The target is a DUF427 domain-containing protein from Streptomyces, or possibly a single domain of that protein. Its site comprised the N-terminal strand and nearby loops, and the binder was a 124-residue nanobody. All structures and binding outcomes described here were computed rather than measured.

Target sequence: MAQEHTITIDRTGEHVRVVHDGQVLAESNRPLVLRETGCPPRYYLPAEDVRLDLLTPSGTHTYCPFKGTASYWSLPNAADAVWAYPDPKPEVAGIKDHLCFYDVEVLQPDEPAGAWQCDWHDRHGQTDRFA

Starting nanobody: QVQLVESGGGLVQPGGSLRLSCAASGFTYRAISMGWFRQDPGKEREFVAALDISDGSTAYADSVKGRFTISRDNAKNTLYLQMNNPKPEDTAVYYCARLEAEVSGTTVRFSFYWGQGTQVTVSS

The two are predicted to dock like this:
């Protein structure tokens, strides 16, 4: 029985920032926004806009049938909270050289005050959907 | 309709070997990959191995790397999983999967097809 799943990837001019424990880990005005069935929008930030020196590489790898094999990094108190697809499947090749953080702050002028980020204690990537 | 039929499951001793087969028929459109997943009762389905149809590249879960090998016989439309040196933790129902895709502009629509599964039991 077929299950349908869609992915849309758009580069936007949105200004986004990732802050963890008061530290800016990434900031970009050229994110890719990945929209996927059953998932909230995910912001993929160019690797050159990310403070990779502040991330702790993880030995965790997961396979997404749509995107390929993900590699992970951890934050203090947030295991595997950052991921990337170093060799993404051709259908989603645009996410190569981008990192995705579980929680991202959108700094558009009309961003509602108090717009919620995900709960740190329960955050996971979309690849768990197929495990 | 796409149909996937797994076979070759059964009881195997640790350190032995088993080969699973998945016969595929009724294709509608382009396959981008085929693969194997497994599931313990009460748990979510877990990725095991995948094979990209276009370039033949493979991916494996860390837990099976070096022990399992995915392959395909295009002439027979059959996908294989060679399970060498199985461990008790490899006991599960194994499902064959086929992924088809349609690209339209910036949108990719995937269709994911599953077989009915074949039981593998590794004795302890």
């Amino acid at each position: 029985m077929a299950q349908e799943h869609t992915i849309t990837i758009d580069r936007t001019g949105e200004h986004v920032r990732v802050v963890h424990d008061g530290q800016v880990l990434a900031e970009s005005n050229r994110p890719l926004v990945l929209r996927e069935t059953g998932c909230p929008p995910r912001y993929y930030l160019p690797a050159e806009d990310v403070r990779l020196d502040l991330l702790t590489p993880s030995g965790t790898h997961t396979y997404c049938p749509f995107k390929g094999t993900a590699s992970y990094w951890s934050l203090p108190n947030a295991a595997d909270a950052v991921w990337a697809y170093p060799d993404p499947k051709p259908e989603v090749a645009g996410i190569k050289d981008h990192l995705c953080f579980y929680d991202v702050e959108v700094l558009q002028p009309d961003e509602p005050a108090g717009a919620w980020q995900c709960d740190w204690h329960d955050r996971h990537g979309q690849t768990d959907r197929f495990a | 309709q796409v149909q996937l039929v797994e076979s070759g499951g059964g009881l195997v001793q640790p350190g032995g070997s088993l080969r699973l087969s998945c016969a595929a028929s009724g294709f509608t459109y382009r396959a981008i990959s085929m693969g194997w997943f497994r599931q313990d009762p009460g748990k979510e389905r877990e990725f095991v191995a995948a094979l990209d149809i276009s370039d033949g590249s493979t991916a494996y879960a860390d837990s099976v790397k070096g022990r399992f090998t995915i392959s395909r016989d295009n002439a027979k439309n059959t996908l294989y999983l060679q399970m060498n040196n199985p461990k008790p933790e490899d006991t599960a129902v194994y499902y064959c999967a086929r992924l088809e895709a349609e690209v339209s502009g910036t949108t990719v629509r995937f269709s994911f097809y599953w077989g009915q599964g074949t039981q593998v039991t590794v004795s302890s």

Numbering runs sequentially along each chain, without an antibody scheme. In the starting model, the binder's CDR3 paired with the target's strand: Thr106, Val108, Phe110 and Phe112 made backbone hydrogen bonds to target Ile9, Ile7, His5 and Gln3, respectively. Binder Phe47, Ala50 and Ala59 lay against target Tyr63, and binder Leu99 against target Pro65 and Phe66. Each round placed binder mutations on the best design so far, called the template.

## Round 1

Benchmarked against the template, the Ala50Ile/Arg109Lys/Phe112Asp variant ranked lower for predicted binding. It had no reliable pose. In the template, Ala50 in CDR2 touched target Tyr63, Arg109 only grazed the strand, and Phe112 rested on target Pro65, Phe66 and Phe130. A carboxylate would be poorly suited to that nonpolar patch, although the mutations were not tested separately.

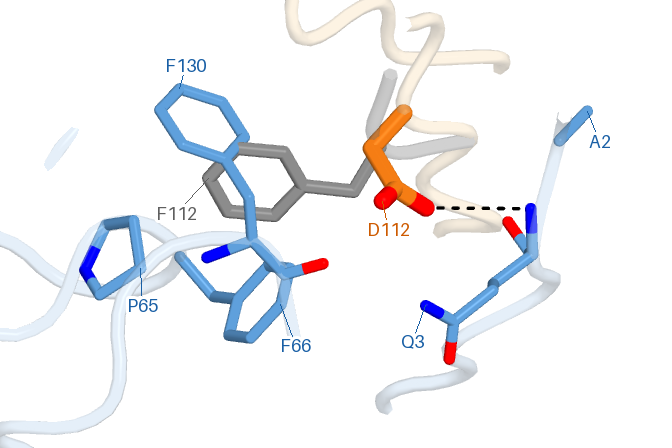
Phe112Asp beside target Ala2, Gln3, Pro65, Phe66 and Phe130, with the old side chain gray, the new one orange and target residues blue. In every panel, a dashed line is a polar contact in that particular model; only those that persist from model to model count as bonds in the text.

## Round 2

The binder bearing Val108Gln was predicted to engage the target less tightly than the template did. Val108 in CDR3 had paired with the backbone of target Ile7 and leaned on Glu91, whereas the variant could not be placed with confidence. Valine is branched at the beta carbon, which favors an extended strand. The longer, more flexible glutamine may have supported the pairing less well.

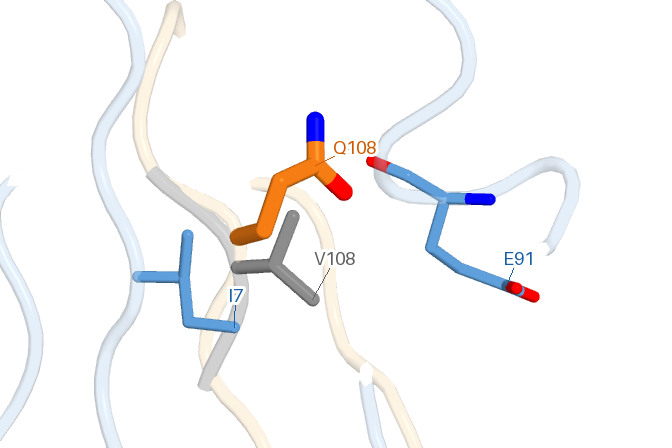
Val108Gln with target Ile7 and Glu91.

## Round 3

After Asp52Phe/Phe110Ile/Tyr113Glu, the computed affinity was lower. No dependable complex emerged. Asp52 in CDR2 had only brushed target Lys89, and Tyr113 in CDR3 had covered target Ala2. Phe110 had been more deeply involved, nestling against target His5, Ile7 and Phe66. Losing that ring was a plausible cause, but the other mutations also altered charge and aromatic surface.

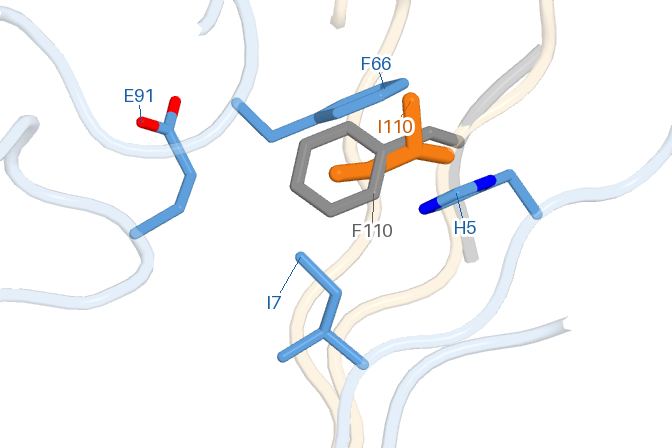
Phe110Ile with target His5, Ile7, Phe66 and Glu91.

## Round 4

When Ile32Ala/Phe110Gln/Tyr113Ile was assessed, the variant was expected to bind less strongly than the template. Its placement was uncertain. The mutations shortened a CDR1 side chain that had touched target Glu91, replaced the ring over target Ala2, and put an amide where Phe110 had met target Ile7 and Phe66. Any of these could have weakened the packing.

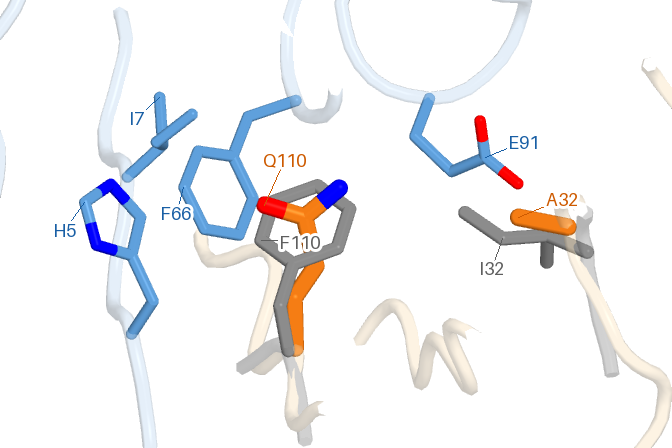
Phe110Gln and Ile32Ala with target His5, Ile7, Phe66 and Glu91.

## Round 5

For Phe112Trp, the predicted outcome was about the same affinity, and the template was retained. Tryptophan kept the backbone bond to target Gln3 and the contact with Pro65, but no longer packed against Phe66 or Phe130. Elsewhere, binder Arg109 settled against target Glu4. The position apparently tolerated a larger ring without profiting from it.

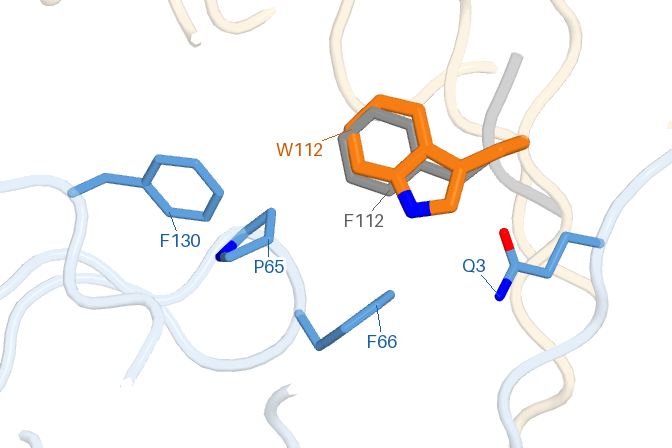
Phe112Trp with target Gln3, Pro65, Phe66 and Phe130.

## Round 6

Phe110Ile/Ser111Ala seemed to hurt binding in the prediction. The model gave no trustworthy pose. Ser111 in CDR3 had scarcely reached target Gln3 and Glu4, so suspicion fell mainly on position 110. Isoleucine is hydrophobic, but it lacks the flat face that phenylalanine had offered to target His5, Ile7 and Phe66.

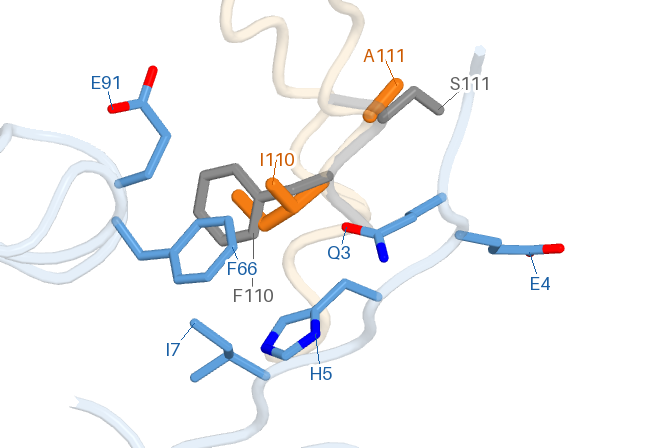
Phe110Ile and Ser111Ala with target Gln3, Glu4, His5, Ile7, Phe66 and Glu91.

## Round 7

Against the template, Phe110Leu/Ser111Asn ranked lower for predicted binding. It too lacked a reliable pose. Leucine is branched differently from isoleucine, yet this variant also lost ground, with asparagine replacing the peripheral serine. Together with the earlier rounds, this suggested that the site around target His5 and Phe66 preferred an aromatic ring, though Phe110 was never changed alone.

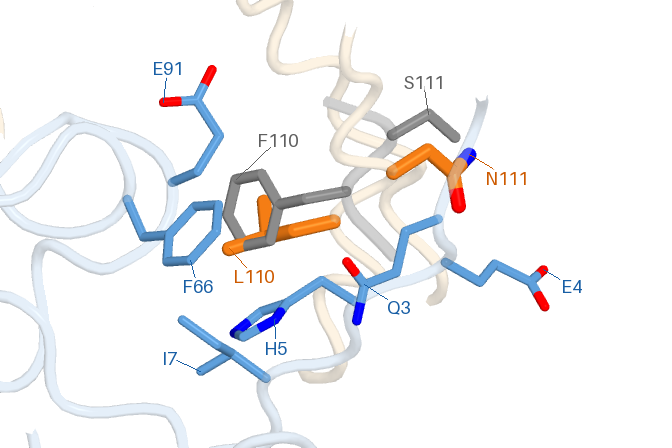
Phe110Leu and Ser111Asn with target Gln3, Glu4, His5, Ile7, Phe66 and Glu91.

## Round 8

The binder bearing Ser54Arg was predicted to engage the target far more tightly, and it became the template. Ser54 in CDR2 had made no lasting contact. Arginine reached a target loop, lying against Pro90 and forming a salt bridge with Glu91, which apparently outweighed the nearby positive charge of Lys89.

Binder Ala101 and Phe110 also gained contact with target Glu91, and binder Ser111 gained a hydrogen bond to target Glu4. Anchoring the loop may therefore have helped seat CDR3 as well.

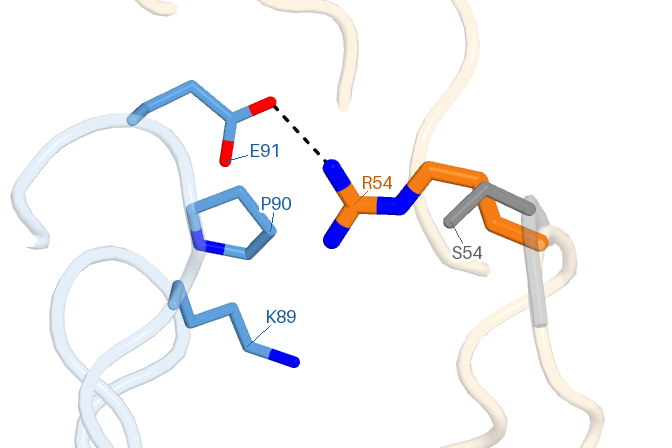
Ser54Arg with target Lys89, Pro90 and Glu91.

## Round 9

After Val103Leu/Thr106Phe/Phe112Lys, the computed affinity was much lower. The variant could not be positioned reliably. Val103 had been marginal, but Thr106 had bonded to target Ile9 and Asp10 at one end of the CDR3 pairing, while Phe112 had lain on target Pro65 and Phe66 at the other. A bulky ring at the polar end and a charge at the nonpolar end could each have been damaging.

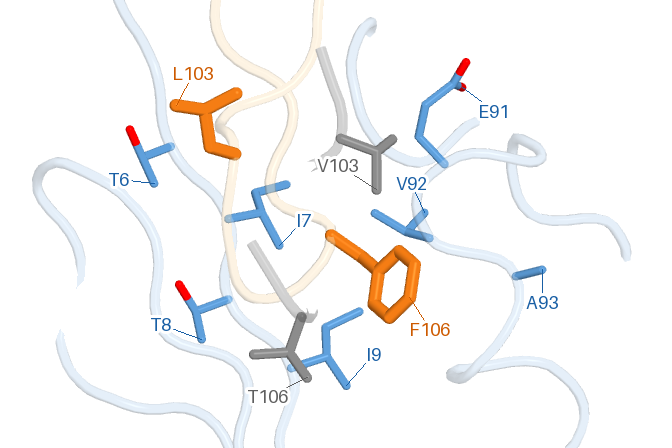
Thr106Phe and Val103Leu, with the variant laid onto the earlier design's pose, beside target Thr6, Ile7, Thr8, Ile9, Glu91, Val92 and Ala93.

## Round 10

On assessment, Arg54Lys/Thr107Ile was expected to bind far less strongly than the template. Lysine kept the positive charge but held no stable target contact, so the Glu91 salt bridge and Pro90 packing disappeared. Ile107 touched target Thr8 without threonine's hydrogen bond, and binder Thr106 lost its backbone bond to target Ile9. Charge alone seemed insufficient at position 54, although the loosened strand may also have contributed.

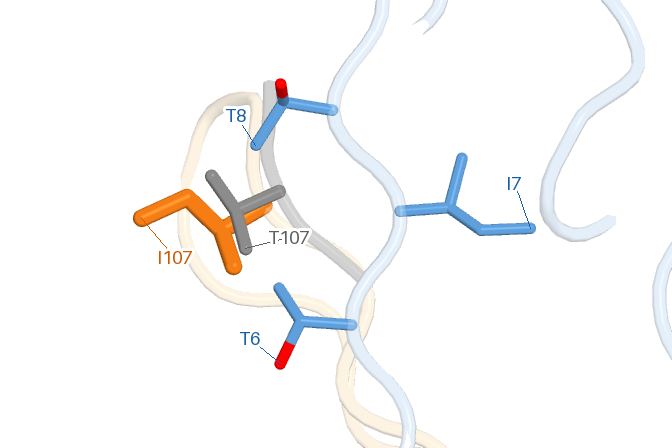
Thr107Ile with target Thr6, Ile7 and Thr8.

## Round 11

For Arg54Ser/Ser111Gln, the predicted outcome was a large loss of affinity. Restoring serine removed the contacts with target Pro90 and Glu91. Gln111 lay against target Glu4 instead of hydrogen bonding to it, and framework Trp114 of the binder lost a hydrogen bond to target Gln3. Given round 8, the missing arginine was probably the main cause.

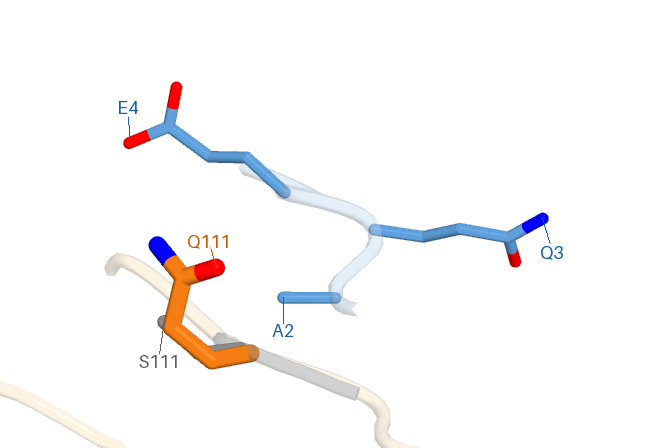
Ser111Gln with target Ala2, Gln3 and Glu4.

## Round 12

Phe112Asn appeared to weaken binding in the prediction. Asparagine preserved the backbone bond to target Gln3 but left Pro65 and Phe66. It instead touched target Phe130 and Ala131, hydrogen bonding to the Phe130 backbone. Binder Ala97 and Leu99 also met Phe130, while binder Phe110 lost contact with target Glu91. These new contacts with the target's C-terminal tail apparently did not make up for the lost nonpolar packing.

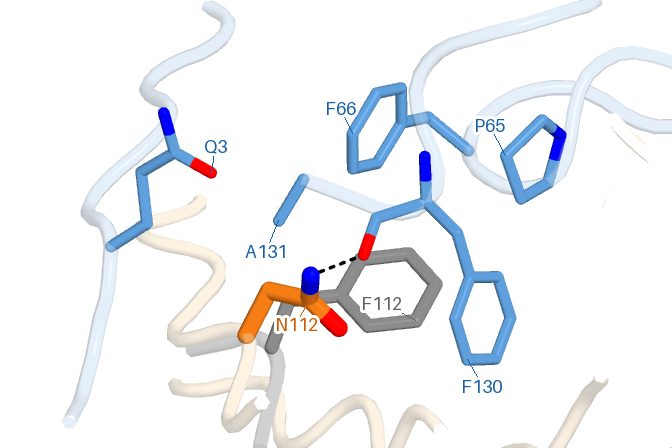
Phe112Asn with target Gln3, Pro65, Phe66, Phe130 and Ala131.

## Round 13

Benchmarked against the template, Ala59Phe/Val103Lys ranked about equally for predicted binding and was not carried forward. Phe59 in CDR2 touched target Tyr63, as alanine had. Lys103 stayed at the fringe of target Glu91 and formed no salt bridge. Hydrogen bonds from binder Ser111 to target Glu4 and from binder Trp114 to target Gln3 were lost, so they may have been dispensable, or their loss was offset.

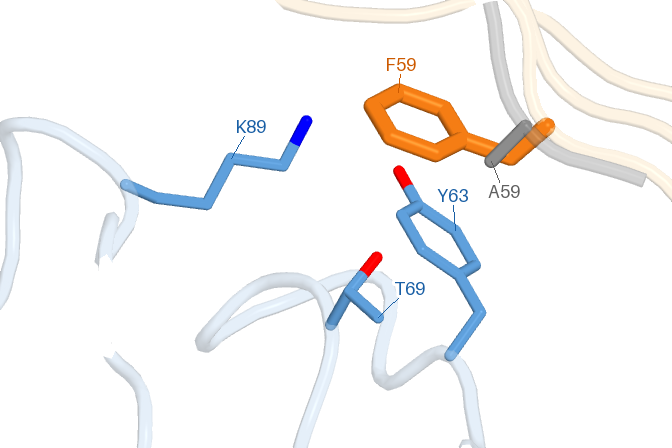
Ala59Phe with target Tyr63, Thr69 and Lys89.

## Round 14

The binder bearing Val108Trp/Ser111Tyr was predicted to engage the target far less tightly than the template did. No credible pose was found. Large rings replaced both the valine beside target Ile7 and Glu91 and the serine bonded to target Glu4. Crowding along the paired strand was a reasonable explanation, and the tryptophan would fit with round 2 in pointing to limited room at position 108.

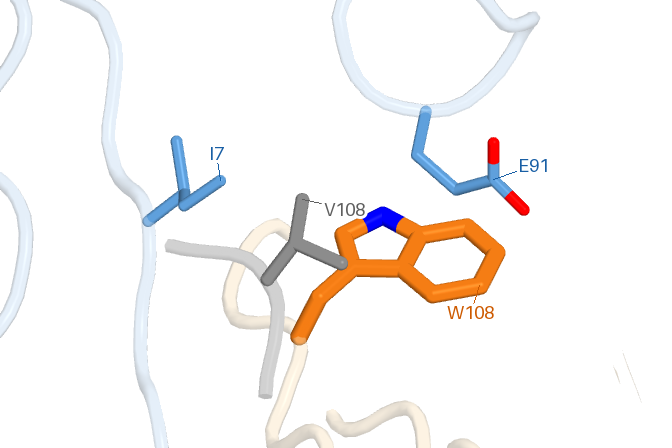
Val108Trp with target Ile7 and Glu91.

## Round 15

After Val103Thr/Val108Thr/Ser111Thr, the computed affinity was higher, and this variant became the template. Thr108, close to valine in shape, kept the backbone bond to target Ile7 and the contact with Glu91, while Thr103 remained peripheral. Thr111 touched target Ala2 in place of the hydrogen bond to Glu4, and binder Ile32 lost contact with target Glu91. These contacts did not explain the gain. Threonine's preference for strands may have helped, but no mutation could be credited individually.

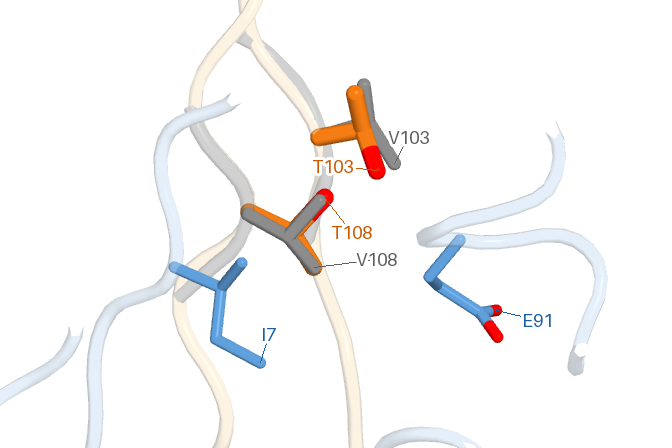
Val108Thr and Val103Thr with target Ile7 and Glu91.

## Round 16

When Tyr29Ser/Phe112Met was assessed, the variant was expected to bind more strongly than the template, and it was carried forward. Position 29 in CDR1 had no persistent target contact before or after. Met112 kept the backbone bond to target Gln3 and the packing against Pro65, but gave up Phe66. A flexible nonpolar side chain may have suited that spot, though the contacts showed no clear reason for the gain and an indirect effect of Ser29 remained possible.

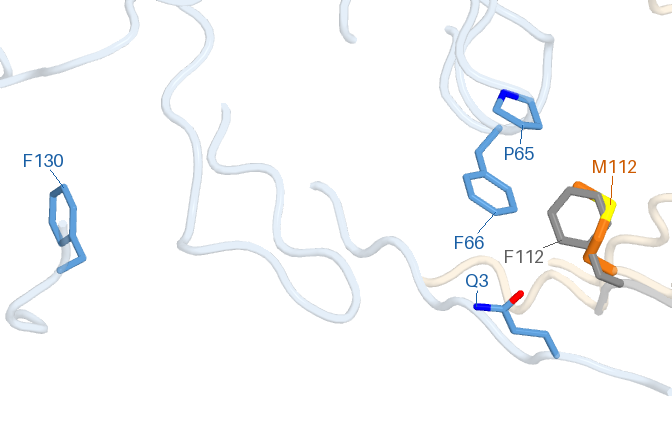
Phe112Met with target Gln3, Pro65, Phe66 and Phe130.

## What the predictions favored

The best design carried Tyr29Ser/Ser54Arg/Val103Thr/Val108Thr/Ser111Thr/Phe112Met. Its predicted binding was far better than that of the starting nanobody, and its interface was modelled with confidence.

Final nanobody: QVQLVESGGGLVQPGGSLRLSCAASGFTSRAISMGWFRQDPGKEREFVAALDIRDGSTAYADSVKGRFTISRDNAKNTLYLQMNNPKPEDTAVYYCARLEAETSGTTTRFTMYWGQGTQVTVSS

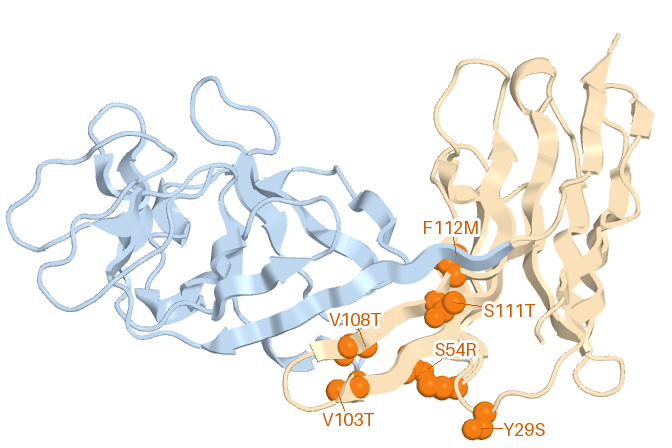
The whole final complex, with the target pale blue, the binder pale orange and the side chains that differ from the start shown as orange spheres.

The predictions favored a CDR3 paired along the target's N-terminal strand, extended in the final model by a backbone bond from binder Trp114 to target Met1. Compact, beta-branched valine or threonine suited binder position 108, and threonines at 106 and 107 supplied hydrogen bonds to target Asp10 and Thr8. Binder position 110 appeared to need its aromatic ring against target His5, Ile7 and Phe66. Position 112 accepted phenylalanine, tryptophan or methionine, all nonpolar partners for target Pro65.

Beyond the strand, the clearest predicted gain came from binder Arg54 reaching target Pro90 and Glu91. In the final model, binder Asp52 formed a neighboring salt bridge with target Lys89. Binder Phe47, Ala50 and Ala59 covered target Tyr63, with no evident benefit from extra bulk.

The predictions argued against long or bulky side chains at binder position 108 and polar or charged ones at 112. With less certainty, because those mutations came in combinations, they also argued against replacing Phe110, exchanging Thr106 or Thr107 for hydrophobic residues, and using lysine in place of Arg54.